Biochemist: The target is a MaoC-like domain-containing protein from Eubacteriales, with this sequence: MNEKEKNVQSIPMGQKAYYSKTISEADVTLFAGITGDSQPLSTNAEFAAATSAGRCAVQSELLASYTWPVSTEIASPGAVTIDQELTFYKPVYVGDTITVVGEVTRKVLEKKYVYVRTTVYNQNDEIVADGYVRELMQVH

The starting minibinder is: RIVILLPSEVGGHEDYLLMFSDGNKVKTLFYSTRYADSEDNRALIAAAEAGDDAETLRRLRERMAQ

Structure prediction before any mutation:
Amino acid sequence: MNEKEKNVQSIPMGQKAYYSKTISEADVTLFAGITGDSQPLSTNAEFAAATSAGRCAVQSELLASYTWPVSTEIASPGAVTIDQELTFYKPVYVGDTITVVGEVTRKVLEKKYVYVRTTVYNQNDEIVADGYVRELMQVH
Amino acid sequence: RIVILLPSEVGGHEDYLLMFSDGNKVKTLFYSTRYADSEDNRALIAAAEAGDDAETLRRLRERMAQ
Repeated sequence: MNEKEKNVQSIPMGQKAYYSKTISEADVTLFAGITGDSQPLSTNAEFAAATSAGRCAVQSELLASYTWPVSTEIASPGAVTIDQELTFYKPVYVGDTITVVGEVTRKVLEKKYVYVRTTVYNQNDEIVADGYVRELMQVH
Repeated sequence: RIVILLPSEVGGHEDYLLMFSDGNKVKTLFYSTRYADSEDNRALIAAAEAGDDAETLRRLRERMAQ
């Protein structure tokens, strides 16, 4: 461990972090294998091609996990993630590039909570998801 | 509706991740037997592993209704 531990006081309100990823078929297939949930719309290109979208949709749970790097960058080391909520407004497909913007929007000093707002954009600069990750600071 | 359990046994404890979706939302709960080991947490994980969606949701809502 070569970084100084962060704490609830030292993380400034409004601190930002960014994460970008172009989503591959391998990502979707690996996630389906790990979870045991092989949804045809996400894992079967022939089935997806028969739909109006014509491409495999990315699992909502996988997309939610792509917000974790920004909360980790802001709060780690020294944090334990408590929970997350993410609301989706638009579908995301294999081949899309997402950019996640994390921003510290709330701190609860007495409880040592840091809330990181997580907003997900696609390659057309449209918001596809918005939510938060709650970190508990200063745990060892 | 998907419940994902990703146990890790690093350092002699287990970490669990529970994800569930409802409509256009995903909620994720992070549990560790190191920091949050309790009868209530173990019961939640057991319900999720058993596929008892009604019980899992009941316990999750209770936890989220602070």

Structural biologist: All the structures and binding outcomes we discuss are computed predictions, not measurements.

Biochemist: Take S to R at position 21 of the binder. Which binds more strongly, the variant or the start?

Structural biologist: The variant is predicted to, and becomes the best design so far. The start has no reliable placement on the target, whereas R21, on the binder's second strand, lies against the target's E61 and forms a salt bridge with it. Either its greater reach or its charge could be helping.

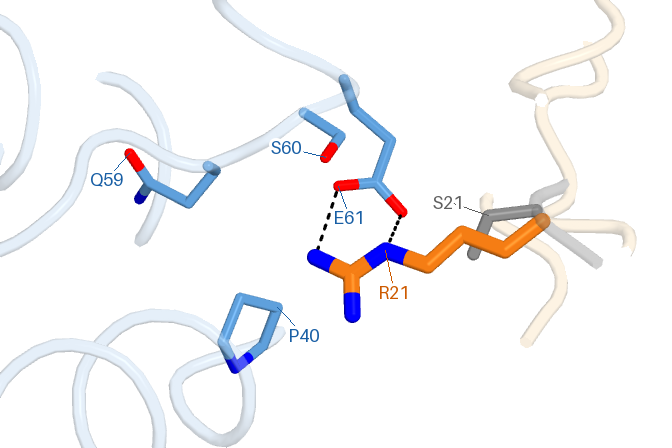
S to R at position 21 near the target's S60 and E61, with the old side chain gray, the new one orange and target residues blue. In every panel, a dashed line is a polar contact in that particular model; only those that persist from model to model count as bonds in the text.

Biochemist: Which way does binding move with V to F at position 26?

Structural biologist: Sharply downward in the prediction, so valine stays. From the third strand, V26 nestles against the target's S60, A64 and F88 and makes a backbone hydrogen bond with its L86. With phenylalanine, no dependable binding arrangement emerges, probably because the ring is too large for that space.

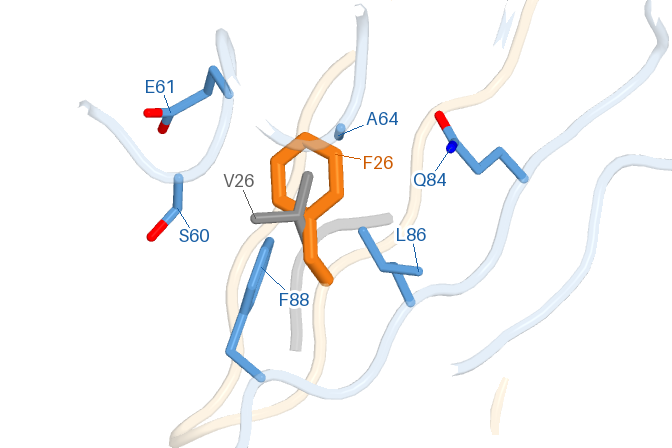
V to F at position 26, with the target's S60, A64, L86 and F88.

Biochemist: What does K to L at position 25 do to binding strength?

Structural biologist: Predicted strength falls steeply, and lysine is kept. K25, also on the third strand, lies along the target's E85 and T87 and hydrogen-bonds to the threonine. The leucine variant cannot be placed with confidence. A branched hydrocarbon may be a poor partner for this polar patch.

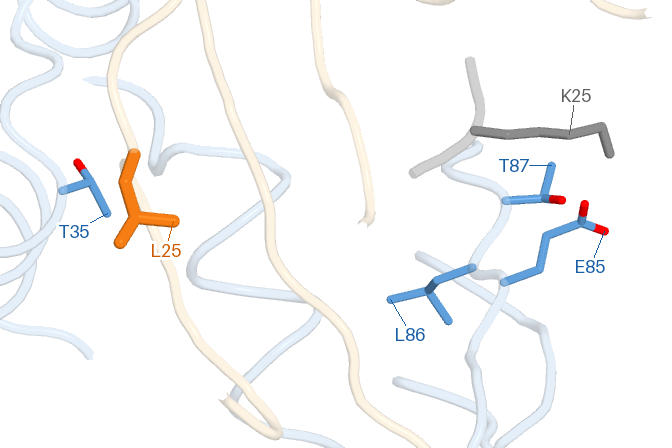
K to L at position 25, overlaid on the earlier design's pose beside the target's E85 and T87.

Biochemist: How does R to V at position 63 rank against the best design so far?

Structural biologist: It is predicted to bind more strongly and is carried forward. R63, on the second helix, has no steady target contact, and valine only grazes the target's R134. The binder's M64 gains a backbone hydrogen bond to R134, though its K27 stops resting on the target's E85. Removing a positive charge near an arginine may let the helix end settle closer.

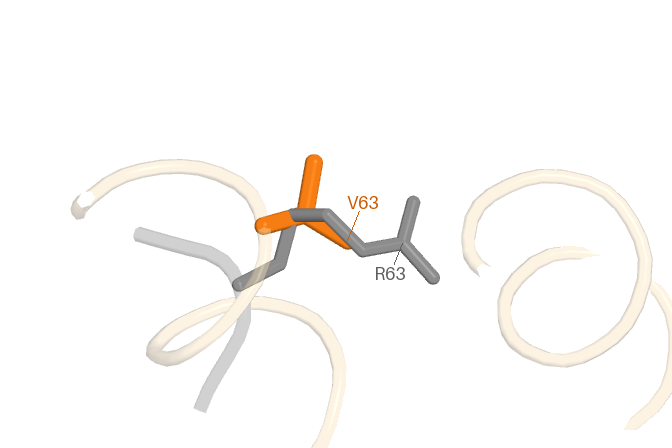
R to V at position 63, with no target residue close enough to draw.

Biochemist: Where does M to L at position 64 take binding?

Structural biologist: Downward, as modelled, so methionine remains. Both side chains sit against the target's D83, but the backbone bond to its R134 disappears, even as the binder's K27 regains its packing. Flexible, unbranched methionine may position this end of the helix better.

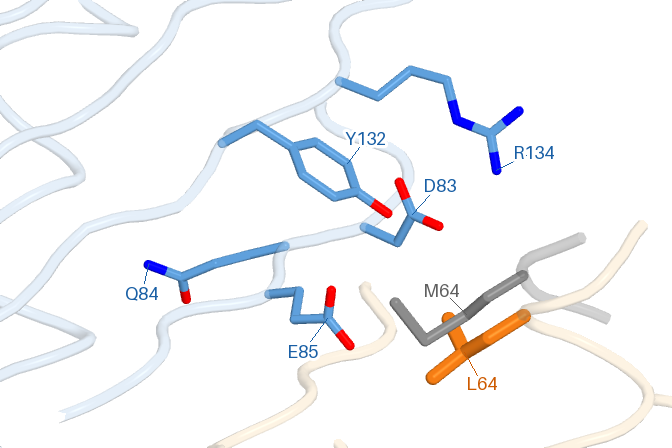
M to L at position 64, with the target's D83, E85 and R134.

Biochemist: What is the impact of A to E at position 54?

Structural biologist: Computed binding is essentially unaffected, and alanine stays. Neither residue makes steady contact with the target from this part of the second helix, so the added charge presumably has little to act on.

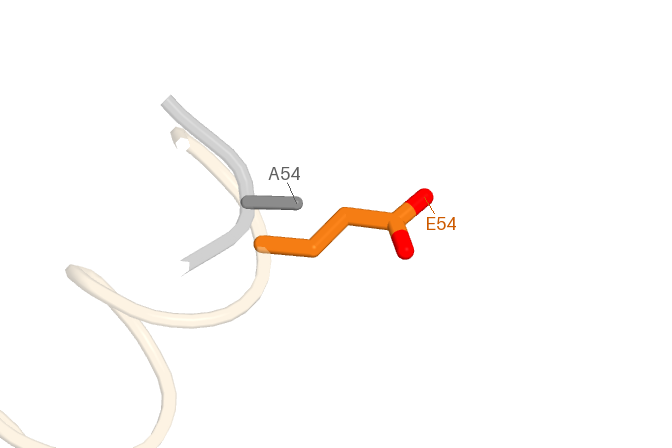
A to E at position 54, with no target residue within drawing range.

Biochemist: With M to N at position 19, which design binds more strongly?

Structural biologist: The prediction favors the best design so far, which keeps M19. This second-strand methionine rests on the target's E61, which asparagine hardly reaches. Despite some new packing elsewhere, the binder's V26 loses the target's A64, and its T28 loses both packing and a hydrogen bond with the target's Q84. The longer, nonpolar side chain seems to support the neighboring strand's fit.

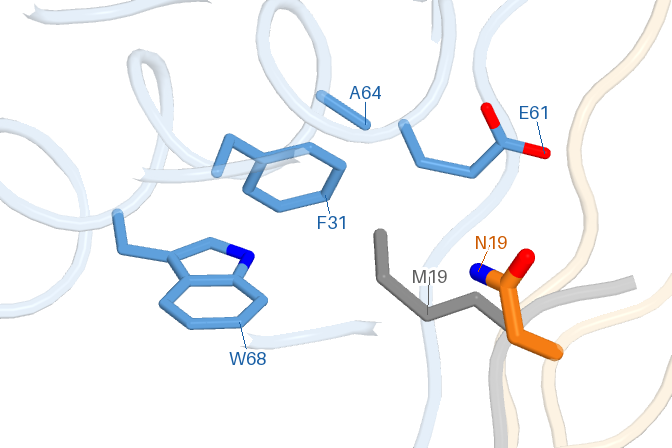
M to N at position 19, with the target's E61, A64 and W68.

Biochemist: Which way does binding go with I to L at position 4, K to H at position 25 and Q to D at position 66 together?

Structural biologist: Far downward, by prediction, and the set is dropped. Position 4 only brushes the target's T35 either way. H25 keeps the hydrogen bond to the target's T87 but lacks lysine's packing there and on E85. The binder's positions 66 and 64 both lose backbone bonds to the target's R134, and its Y35 leaves the target's V139. The blame cannot be assigned to one substitution.

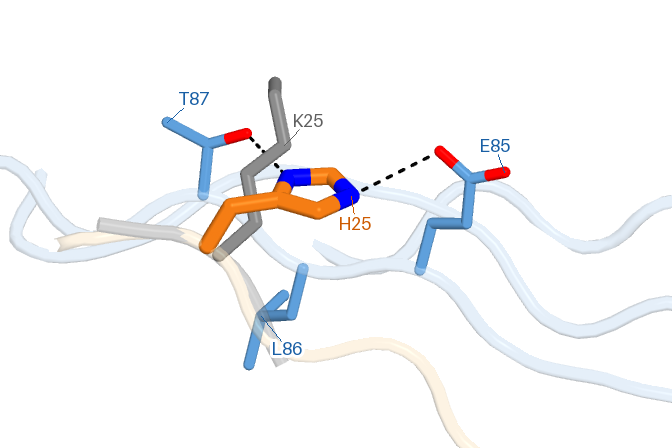
K to H at position 25, with the target's E85, L86 and T87.

Biochemist: What effect does I to L at position 4 have alone?

Structural biologist: Predicted binding strength increases, and leucine is adopted. On the first strand, it settles against the target's T35, which isoleucine only skims, perhaps because it branches farther from the backbone. The binder's V3 also meets the target's E61 and its Q66 gains a backbone bond to the target's K111, though K25 loses some packing. The preceding loss therefore probably involves H25, D66 or both.

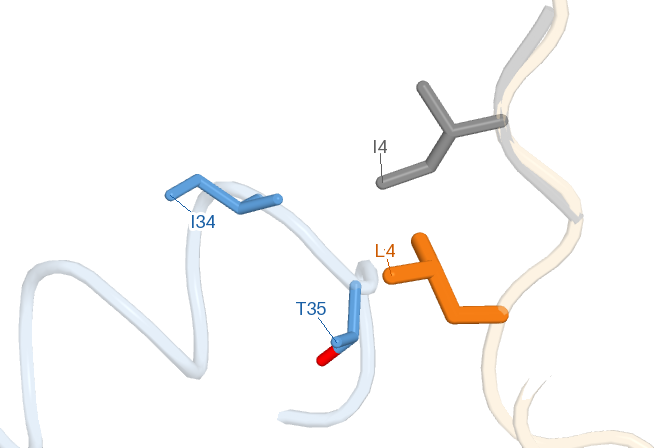
I to L at position 4 near the target's I34 and T35, with the old binder overlaid on the new pose.

Biochemist: How does V to E at position 63 compare with the best design so far?

Structural biologist: It is predicted to be weaker, so valine stays. Both residues scarcely touch the target's R134, but the binder's M64 loses its backbone bond there. The first strand's contacts also shift, with I2 engaging the target in place of V3 and L4. Since valine outranks both arginine and glutamate, this position may prefer a small, uncharged residue.

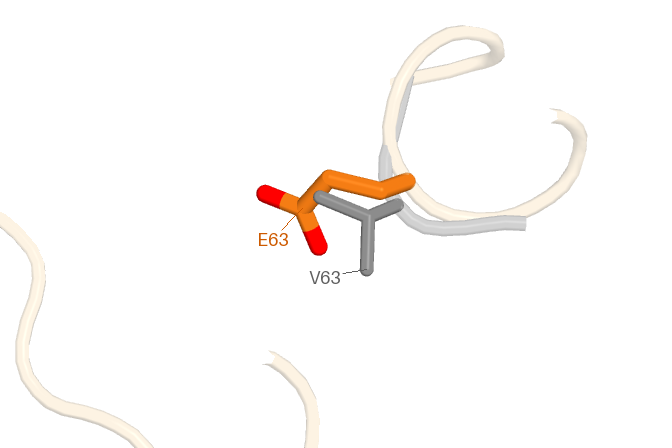
V to E at position 63, with no target residue near enough to show.

Biochemist: Where does binding move with L to N at position 4, V to N at position 26 and F to T at position 30?

Structural biologist: Steeply downward in the prediction, and none is kept. Beforehand, L4 contacts the target's T35, V26 fills the space by its A64 and F88, and F30 lies against its W68, T81 and I82. Afterward there is no trustworthy pose. Making these nonpolar contacts polar probably removes much of the drive to associate, though their separate costs are unknown.

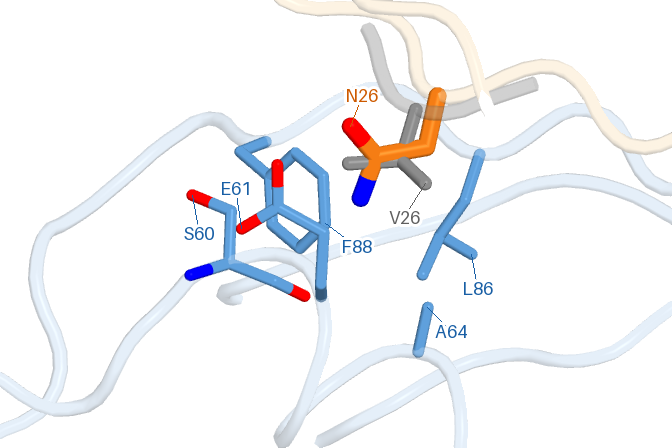
V to N at position 26, with the target's S60, E61, A64 and F88.

Biochemist: What is the combined impact of S to R at position 8, R to Q at position 21 and K to L at position 27?

Structural biologist: Modelled binding is about the same, so the set is not adopted. Position 8 has no steady contact either way. Q21 gives up the salt bridge to the target's E61. L27 trades its salt bridge with the target's E85 for packing, while the binder's K25 takes over that charge pairing, which may compensate.

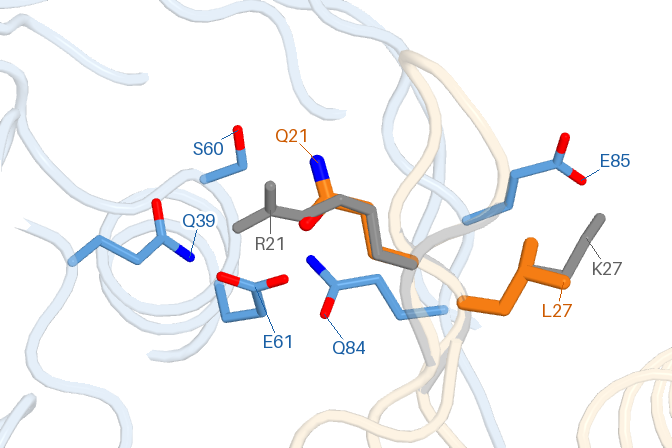
R to Q at position 21 and K to L at position 27, with the target's S60, E61 and E85.

Biochemist: Rank D to N at position 15, R to Q at position 21 and A to N at position 36, made together, against the best design so far.

Structural biologist: The variant appears stronger in the prediction, and all three carry forward. Position 15, on the second strand, has no steady contact before or after. Q21 exchanges the salt bridge for a light touch on the target's S60 and E61, and loop residue N36 newly grazes its I82. These contacts don't explain the gain.

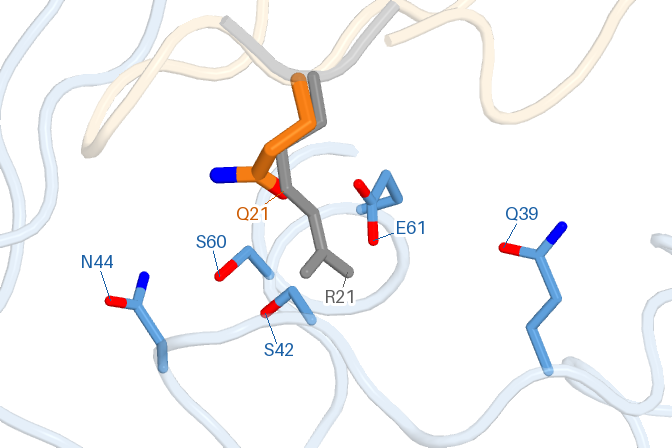
R to Q at position 21, with the target's Q39, S60 and E61.

Biochemist: Which direction does binding take with N to E at position 36?

Structural biologist: Downward, as computed, so asparagine remains. Glutamate loses the faint contact with the target's I82. The identity of this loop residue seems to matter, but so small a contact is a thin explanation.

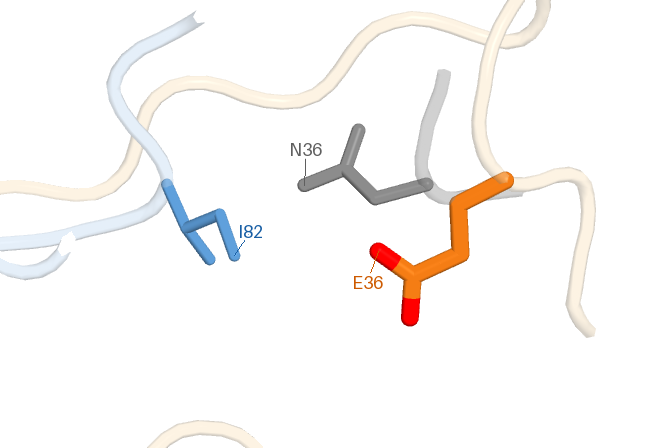
N to E at position 36, with the target's I82.

Biochemist: What does going back, Q to R at position 21, do?

Structural biologist: Predicted strength hardly changes, and glutamine stays. Arginine restores the salt bridge with the target's E61, and the binder's N36 sits more firmly on the target's I82. The earlier advantage over serine may thus reflect length more than charge, and the gain from the triple substitution probably comes from N15, N36 or both.

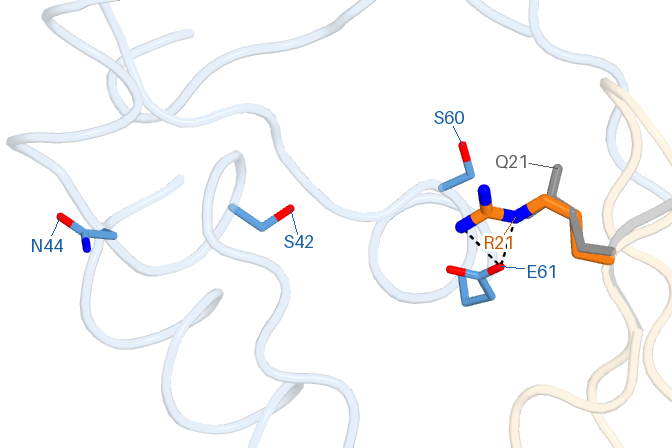
Q to R at position 21, with the target's S60 and E61.

Biochemist: Given K to G at position 27, which design is stronger?

Structural biologist: The best design so far, by a wide predicted margin, so lysine is retained. Glycine gives up the salt bridge to the target's E85 and only skims Q84 and E85, while the binder's Q66 loses its bond to the target's K111. Leucine is tolerated here in combination, so the larger problem may be that glycine offers no packing and loosens the third strand.

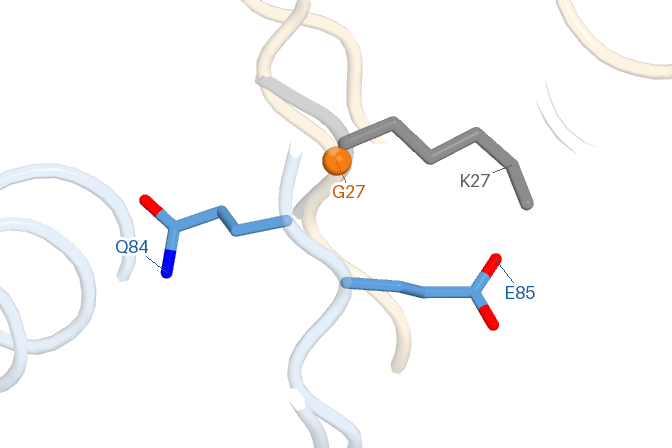
K to G at position 27, with the target's Q84 and E85.

Biochemist: Which way does N to Y at position 24 move binding?

Structural biologist: The prediction stays about flat, and asparagine is kept. Both loop residues pair backbone to backbone with the target's F88. Tyrosine lacks asparagine's additional hydrogen bond to that backbone, which suggests the side-chain bond is dispensable.

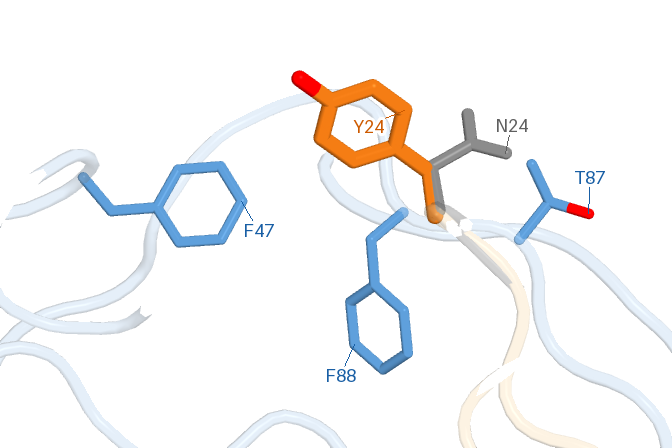
N to Y at position 24, with the target's F47, T87 and F88.

Biochemist: How does L to F at position 29 affect binding strength?

Structural biologist: Expected strength is much the same, so leucine stays. From the third strand, leucine brushes the target's I82 and D83. Phenylalanine presses against D83, and the binder's N36 makes fuller contact with I82. A ring against an acidic side chain probably earns little.

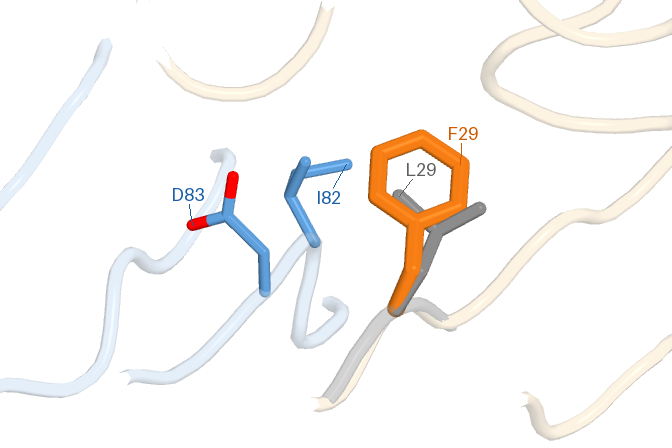
L to F at position 29, with the target's I82 and D83.

Biochemist: How does M to F at position 64 rank?

Structural biologist: It is predicted to be far weaker, and methionine stays. Phenylalanine adds the target's Q84 to methionine's contacts with D83 and E85, but the backbone bond to its R134 goes, as does the bond from the binder's Q66 to the target's K111. As with leucine, a less adaptable shape may displace the binder's tail.

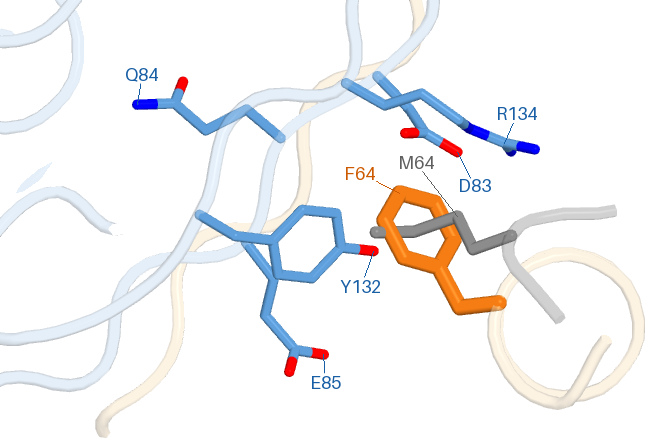
M to F at position 64, with the target's D83, Q84, E85 and R134.

Biochemist: Which design is best overall?

Structural biologist: The one with I to L at position 4, D to N at position 15, S to Q at position 21, A to N at position 36 and R to V at position 63. It has a confidently modelled interface and is predicted to bind far better than the start.

Its sequence is: RIVLLLPSEVGGHENYLLMFQDGNKVKTLFYSTRYNDSEDNRALIAAAEAGDDAETLRRLREVMAQ

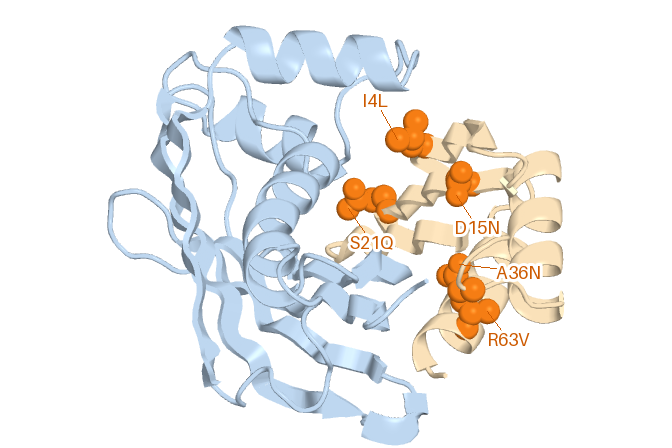
The whole final complex, with the target pale blue, the binder pale orange and side chains that differ from the start as orange spheres.

Biochemist: What does this target want from a binder?

Structural biologist: The predictions favor a strand that pairs with the target's own, with binder positions 24, 26, 28 and 30 bonding to the backbone of the target's F88, L86, Q84 and I82. Along it, they favor compact, nonpolar valine at 26, lysine at 25 against the target's T87, and a substantial side chain at 27 facing its E85. The best design also sets F30 and L17 against the target's W68, and Y35 against its V80 and V139, though none of these is varied alone.

Around that strand, they favor leucine at 4, flexible methionine at 19 and 64, a long polar residue at 21, asparagine over glutamate at 36, and valine over a charged residue at 63. They disfavor a bulky ring at 26 or 64, leucine at 25 or 64, glycine at 27, and swapping nonpolar contacts for short polar side chains. An added salt bridge or extra packing does not by itself bring stronger predicted binding.